The target is a KTSC domain-containing protein from Methanoculleus.

Target sequence: MQRTAVTSAVIESIGYDRGSRALEIAFVDGWVVQYYQVPSTVYQDLVETMPPDPYFYGMIEGQYPSSPVKEAYR

Starting antibody Fv, with VH and VL each numbered sequentially: VH: EVQLQESGPSLVKPSQTLSLTCSVTGDSVTSRTWSWIRKFPGNKLEYMGYIFSTGFIYYHPSLKSRISITRDTSKNQYYLQLNSVTTEDTATYYCASSKGDVWGAGTTVTVSS VL: DIVLTQSPATLSVTPGDSVSLSCRASQSVSTNLHWYQQKSHESPRLLIKYASTLESGIPSRFSGSGSGTDFTLSINSVETEDFGMYFCQQAFTSPVTFGGGTKLEIK

In silico complex, binder last:
């Protein structure tokens, strides 16, 4: 999935696919996680926030089915 | 053109609740993330919290126990309540977009007996 | 919380001078550092976003530089309308924080 870089302490880049409603987040620690069934309005709020971190923790983490697609780098 | 205007009392007594209104014109209160910011005597600025397009709200951790931010989409307004105020809450209060490109004129609130 | 330290606290200049204002962060904020101007009796005005990107409608005499912990706002040939307060702000880590400001005043 194509991702756009962001500047925050926790999140490195964010991508979204409207067709599948999948949100993909690459974290600064190297993990890449996909979140499923994510409304486009949630994606829009996440990318509008500066930094996106409080929105991620409040509205996304633990709120949607998710799967890691890449482990954290060493 | 987007405009923000704060309204509310200029004087509040200690232990009372400070209530302010931000009126939004030229944009919808649900189209962007909106914030409350205050400037203390001595020029210290503090973000107090944000309300997002989805209705999610973020509060500054130091205020979390006594702050409330809400909105009314039919009036195109969002609101600040700050409970149990002290003289240390004396400040100029601004509404602003979360990205900082649009600000209200500010309203000065004094907390005093 | 990330502390932003602005220096000098006050800078007295004559119109036409060129000046630099410093903002130092207690830890890296990458380029997520922004500059605001606030004149007497006015609200803050965004000047520079992401360390060096000039906000639309801001005169080109303003510029910003830096990354990590050390940032500079430069004003080339100060004009009389530029006097007032200047604040830096980081949005890299929550909570979002501001510097204490630099007052730019006429000499």
């Amino acid at each position: 999935m194509q991702r756009t870089a962001v500047t925050s302490a926790v999140i490195e880049s964010i991508g979204y696919d409207r067709g599948s409603r999948a949100l993909e987040i690459a974290f600064v620690d190297g993990w890449v996680v996909q979140y499923y069934q994510v409304p486009s309005t949630v994606y829009q709020d996440l990318v509008e926030t500066m930094p996106p971190d409080p929105y991620f923790y409040g509205m996304i983490e633990g709120q949607y089915p998710s799967s890691p697609v890449k482990e954290a780098y060493r | 053109e987007v405009q923000l205007q704060e309204s509310g009392p200029s004087l509040v007594k200690p232990s009372q609740t400070l209530s302010l209104t931000c009126s939004v014109t030229g944009d919808s209160v649900t189209s962007r993330t909106w914030s409350w910011i205050r400037k203390f005597p001595g020029n210290k600025l503090e973000y107090m919290g944000y309300i997002f397009s989805t209705g999610f709200i973020y509060y500054h951790p130091s205020l979390k126990s006594r702050i409330s931010i809400t909105r009314d989409t039919s009036k195109n307004q969002y609101y600040l309540q700050l409970n149990s105020v002290t003289t240390e809450d004396t400040a100029t209060y601004y509404c602003a977009s979360s990205k900082g490109d649009v600000w209200g004129a500010g309203t000065t609130v004094t907390v005093s007996s | 919380d990330i502390v932003l330290t602005q220096s000098p606290a006050t800078l007295s200049v004559t119109p036409g001078d060129s000046v630099s204002l410093s903002c130092r962060a207690s830890q890296s904020v990458s380029t997520n550092l922004h500059w605001y101007q606030q004149k007497s009796h006015e609200s803050p005005r965004l000047l520079i976003k992401y360390a060096s990107t000039l906000e639309s409608g801001i005169p080109s005499r303003f510029s910003g530089s830096g990354s990590g912990t050390d940032f500079t706002l430069s004003i080339n040939s100060v004009e009389t309308e530029d006097f007032g307060m200047y604040f830096c702000q980081q949005a890299f880590t929550s909570p979002v924080t501001f510097g204490g400001g630099t007052k730019l005043e006429i000499k």

All structures and binding outcomes described here come from computation, and none has been measured.

The first step is VH T54V. Thr54, in CDR-H2, rests against the target's Thr41, Val42 and Asp45 and hydrogen-bonds to Asp45 and Tyr55. The substitution is predicted to be damaging, and the variant cannot be placed reliably on the target. Valine keeps threonine's shape but lacks its hydroxyl, which suggests that this polar group matters.

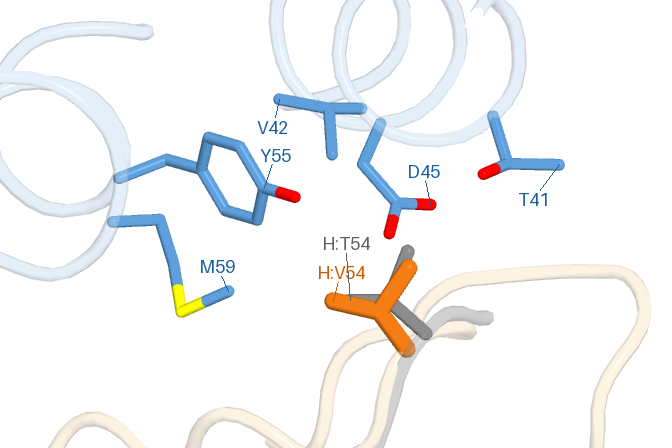
VH T54V near target Thr41, Val42, Asp45, Tyr55 and Met59, with the old side chain gray, the new one orange and the target's residues blue. In every panel, a dashed line is a polar contact in that particular model; the description keeps to bonds found in a majority of the models.

VH T54N puts an amide in place of the same threonine, the partner of target Asp45 and Tyr55. Predicted affinity falls sharply, again without a dependable binding pose. Asparagine can form hydrogen bonds, so polarity alone seems insufficient; the site probably needs a compact side chain with a well-placed hydroxyl.

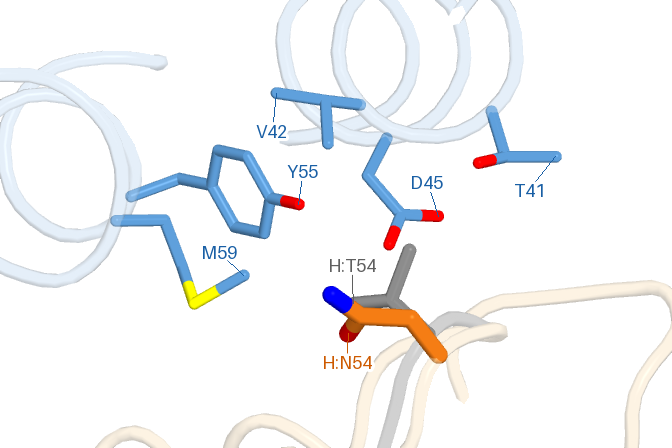
VH T54N laid onto the earlier design's pose, near target Thr41, Val42, Asp45, Tyr55 and Met59.

VH T33I alters CDR-H1, where Thr33 touches and hydrogen-bonds to target Glu48. The variant ranks higher and becomes the best design so far. Ile33 gives up the hydrogen bonds but lies against both Glu48 and Thr49, while VH Lys99 gains a salt bridge to Glu48. The larger nonpolar side chain likely fills the space better and leaves the carboxylate to a charged partner.

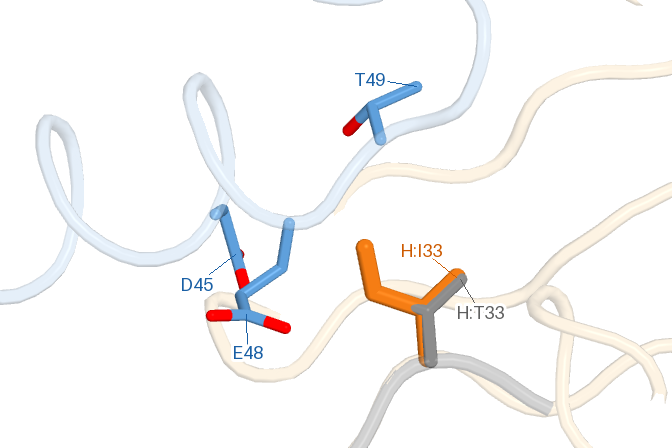
VH T33I near target Asp45, Glu48 and Thr49.

The next step combines VH S53E/VL N32D. VH Ser53 hydrogen-bonds to target Asp45, and VL Asn32 touches target Thr7 and bonds to its backbone. The pair is predicted to be severely damaging, and no reliable pose emerges. Glutamate may be repelled by Asp45, and aspartate lacks asparagine's side-chain hydrogen-bond donor, but the two effects cannot be separated.

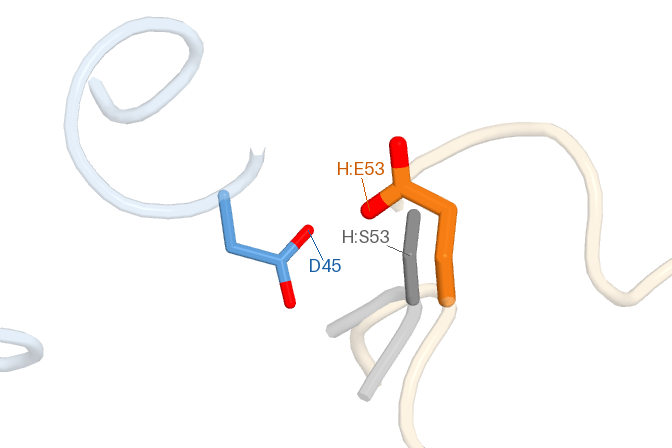
VH S53E laid onto the earlier design's pose, near target Asp45.

VL H34Q replaces a CDR-L1 histidine that lay against target Met50 at the start but has no consistent target contact in the best design so far. Predicted affinity rises, and Gln34 is carried forward alongside VH Ile33. The glutamine only grazes Met50, so direct contacts do not explain the gain.

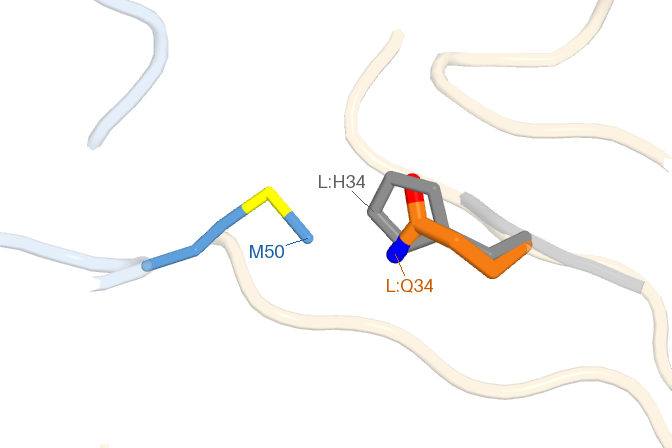
VL H34Q near target Met50.

In VH T54H/VL V96M, one substitution removes the threonine bonded to target Asp45 and Tyr55, and the other replaces a CDR-L3 valine that brushes target Met50 and Pro51. This design ranks far lower, and its pose is uncertain. A bulky ring at VH 54 plausibly fits poorly, in line with the earlier replacements there, though the methionine could also contribute.

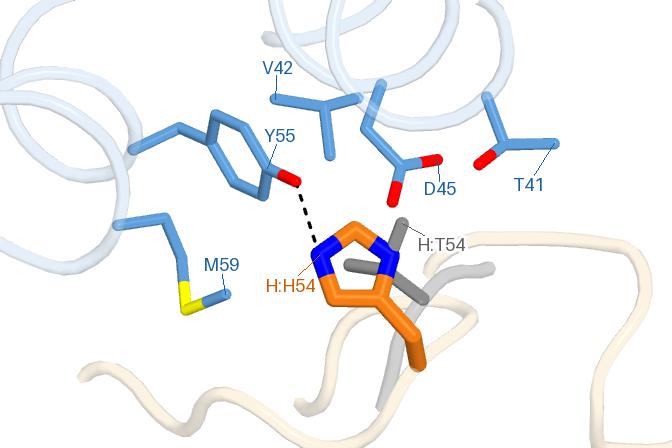
VH T54H near target Thr41, Val42, Asp45, Tyr55 and Met59.

VH Y58K exchanges the CDR-H2 tyrosine that sits against target Pro54. A steep fall in predicted affinity follows, with no trustworthy pose to inspect. Aromatic rings stack well on proline, and a flexible, charged lysine is probably a poor substitute for that flat surface.

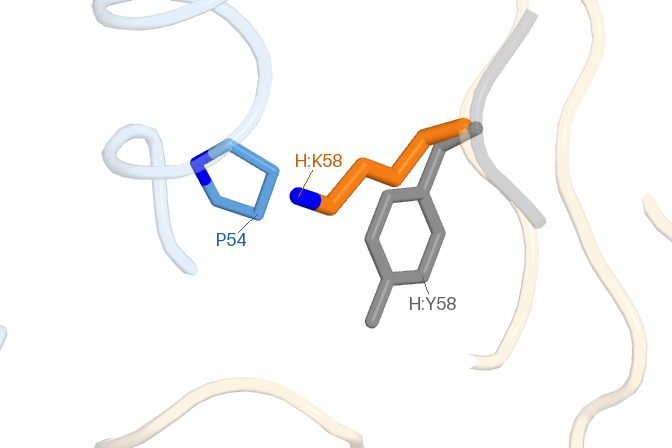
VH Y58K laid onto the earlier design's pose, near target Pro54.

VH T54N now returns in the design carrying VH Ile33 and VL Gln34, where Thr54 still touches target Thr41, Val42 and Asp45 and bonds to Asp45 and Tyr55. It is again predicted to be strongly damaging. This time a pose is available: Asn54 keeps only the bond to Tyr55, and neighboring VH Ser53 loses its backbone bond to Asp45. VH Ile33 picks up contact with Asp45 and VH Lys99 with Glu48, but these apparently cannot offset the loosened hold on the aspartate.

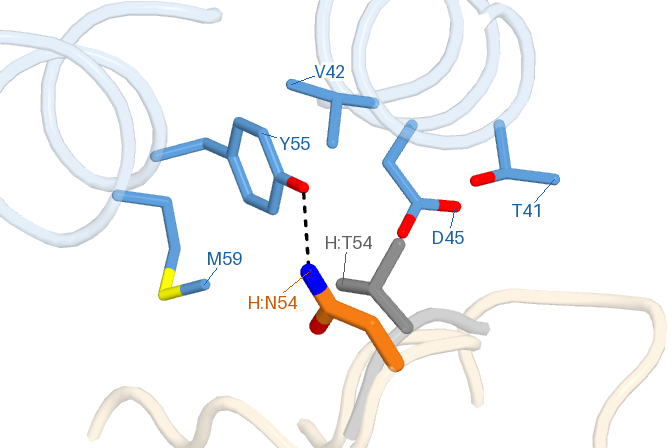
VH T54N near target Thr41, Val42, Asp45, Tyr55 and Met59.

VL F92N turns to CDR-L3, where Phe92 covers target Thr7, Ser8 and Ala9 and forms a backbone-to-backbone hydrogen bond with Ala9. The variant ranks lower. Asn92 retains that bond but packs only against Ser8, while VH Lys99 adds contact with Glu48. The backbone bond survives the swap, so the ring's likely contribution is broad coverage of this target loop.

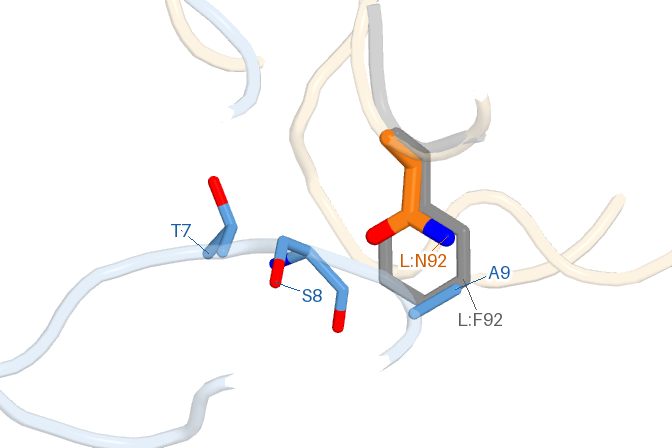
VL F92N near target Thr7, Ser8 and Ala9.

With VH F52N, the residue replaced is a phenylalanine nestled among target Asp45, Thr49 and Tyr55. Predicted affinity falls a long way. Asn52 reaches only Tyr55, VH Ser53 loses its backbone bond to Asp45, and VH Thr54 slips off Thr41 and Val42. New contacts elsewhere, including VH Tyr50 with target Thr49, do not compensate. The ring seems both to fill space and to hold its loop in position.

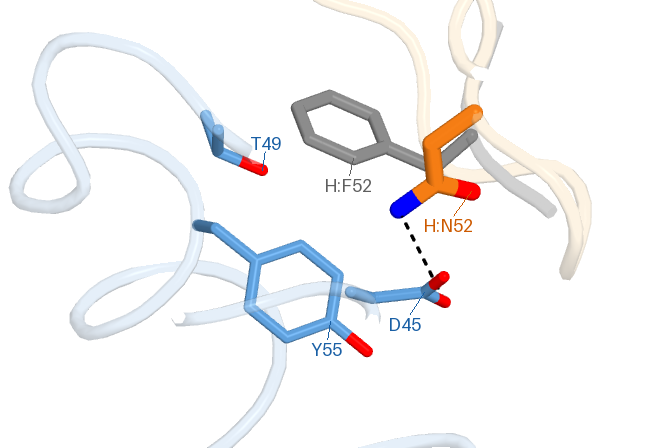
VH F52N near target Asp45, Thr49 and Tyr55.

VH F56N makes the same exchange further along CDR-H2, where Phe56 lies across target Tyr55, Gly58 and Met59. The design ranks much lower. Asn56 touches only Met59, and VH Thr54 loses its hydrogen bond to Tyr55. Glycine leaves an open patch on a helix, which a flat ring probably covers better than a small amide can.

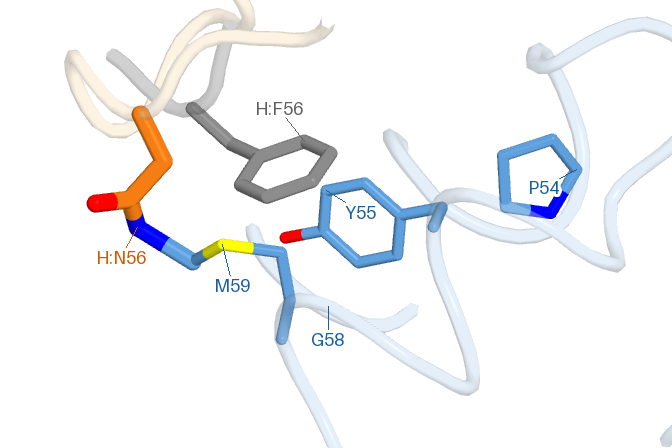
VH F56N near target Pro54, Tyr55, Gly58 and Met59.

VH I33V shortens the isoleucine that contacts target Glu48 and Thr49. The substitution is predicted to be damaging. Val33 keeps Glu48 but no longer reaches Thr49, although VH Ser98 gains a hydrogen bond to the Glu48 backbone. Threonine, similar in size to valine, also missed Thr49, so isoleucine's advantage appears to depend on its extra length.

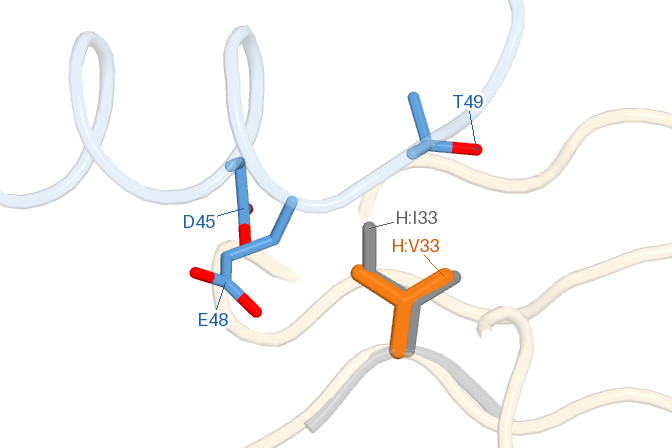
VH I33V near target Asp45, Glu48 and Thr49.

The pair VH F52L/VL N32I changes both chains. VH Phe52 contacts target Asp45, Thr49 and Tyr55, while VL Asn32 bonds to the target's Thr7 backbone and here touches Thr7 and Met50. Predicted affinity falls heavily, and the pose is unresolved. Leucine may not fill the ring's space, and isoleucine's side chain cannot hydrogen-bond; either or both could be responsible.

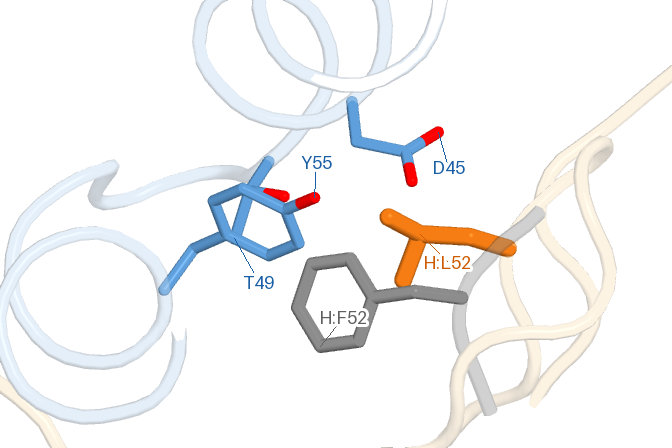
VH F52L near target Asp45, Thr49 and Tyr55.

VH K99R/VL F92Y replaces the CDR-H3 lysine that forms a salt bridge with target Glu48 and the phenylalanine covering target Thr7, Ser8 and Ala9. Together they are predicted to be advantageous, and both join the best design so far. Tyr92 preserves the ring's contacts and the backbone bond to Ala9, whereas Arg99 only skims Val47 and Glu48, without the salt bridge. These contacts do not account for the improvement, and neither substitution can be credited alone.

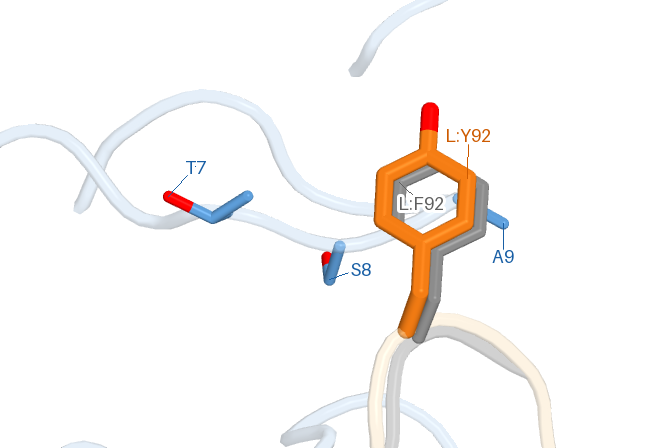
VL F92Y near target Thr7, Ser8 and Ala9.

VH I33V/VL A91G trims the isoleucine against target Glu48 and Thr49 and the alanine against target Met50. The result ranks far lower. Val33 again misses Thr49, and Gly91 makes only faint contact with Thr7, Met50 and Pro51, although VL Asn32 and Gln34 now meet Met50. Valine was already unfavorable alone; losing alanine's methyl group may add to the cost, but that change is not isolated.

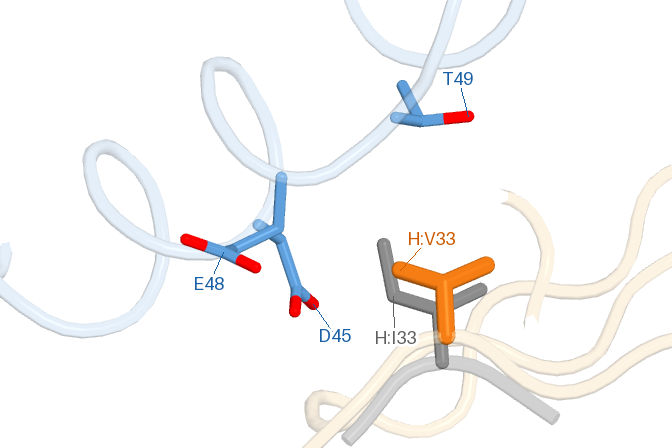
VH I33V near target Asp45, Glu48 and Thr49.

The best design overall carries VH T33I/K99R and VL H34Q/F92Y. It ranks far higher than the starting antibody, and its interface is modelled with confidence.

Final sequences: VH: EVQLQESGPSLVKPSQTLSLTCSVTGDSVTSRIWSWIRKFPGNKLEYMGYIFSTGFIYYHPSLKSRISITRDTSKNQYYLQLNSVTTEDTATYYCASSRGDVWGAGTTVTVSS VL: DIVLTQSPATLSVTPGDSVSLSCRASQSVSTNLQWYQQKSHESPRLLIKYASTLESGIPSRFSGSGSGTDFTLSINSVETEDFGMYFCQQAYTSPVTFGGGTKLEIK

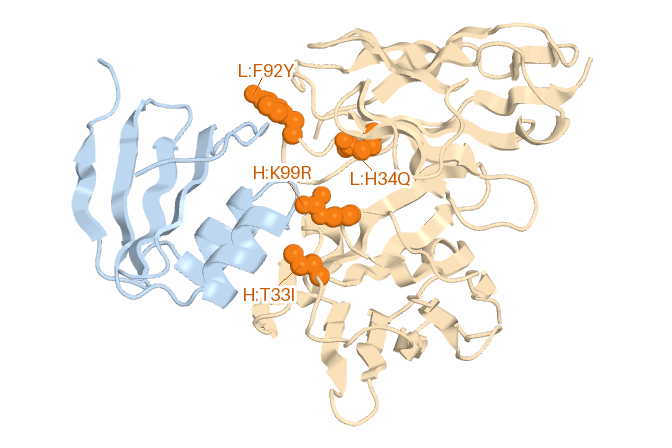
The whole final complex, with the target pale blue, the binder pale orange and the side chains that differ from the start as orange spheres.

The predictions favor a binder that keeps CDR-H2 intact against the target's helices. VH Ser53 and Thr54 supply small, hydroxyl-bearing side chains around target Asp45, with Thr54 also bonding to Tyr55. Aromatic rings are preferred at VH 52, against target Asp45, Thr49 and Tyr55; at VH 56, over Tyr55, Gly58 and Met59; and at VH 58, on Pro54. VH 33 does best with isoleucine, which is long enough to reach target Thr49.

On the light chain, the predictions favor an aromatic ring at VL 92 over target Thr7 to Ala9, and glutamine over histidine at VL 34. VH Arg99 is supported only in combination with VL Tyr92. Keeping VL Asn32 by target Thr7, VL Ala91 by Met50 and VH Ser53 by Asp45 looks prudent, though each was changed only as part of a pair. The changes to avoid, on these predictions, are replacing VH Thr54, shortening VH Ile33, trading interface rings for small polar or charged side chains and, more tentatively, placing a negative charge beside target Asp45.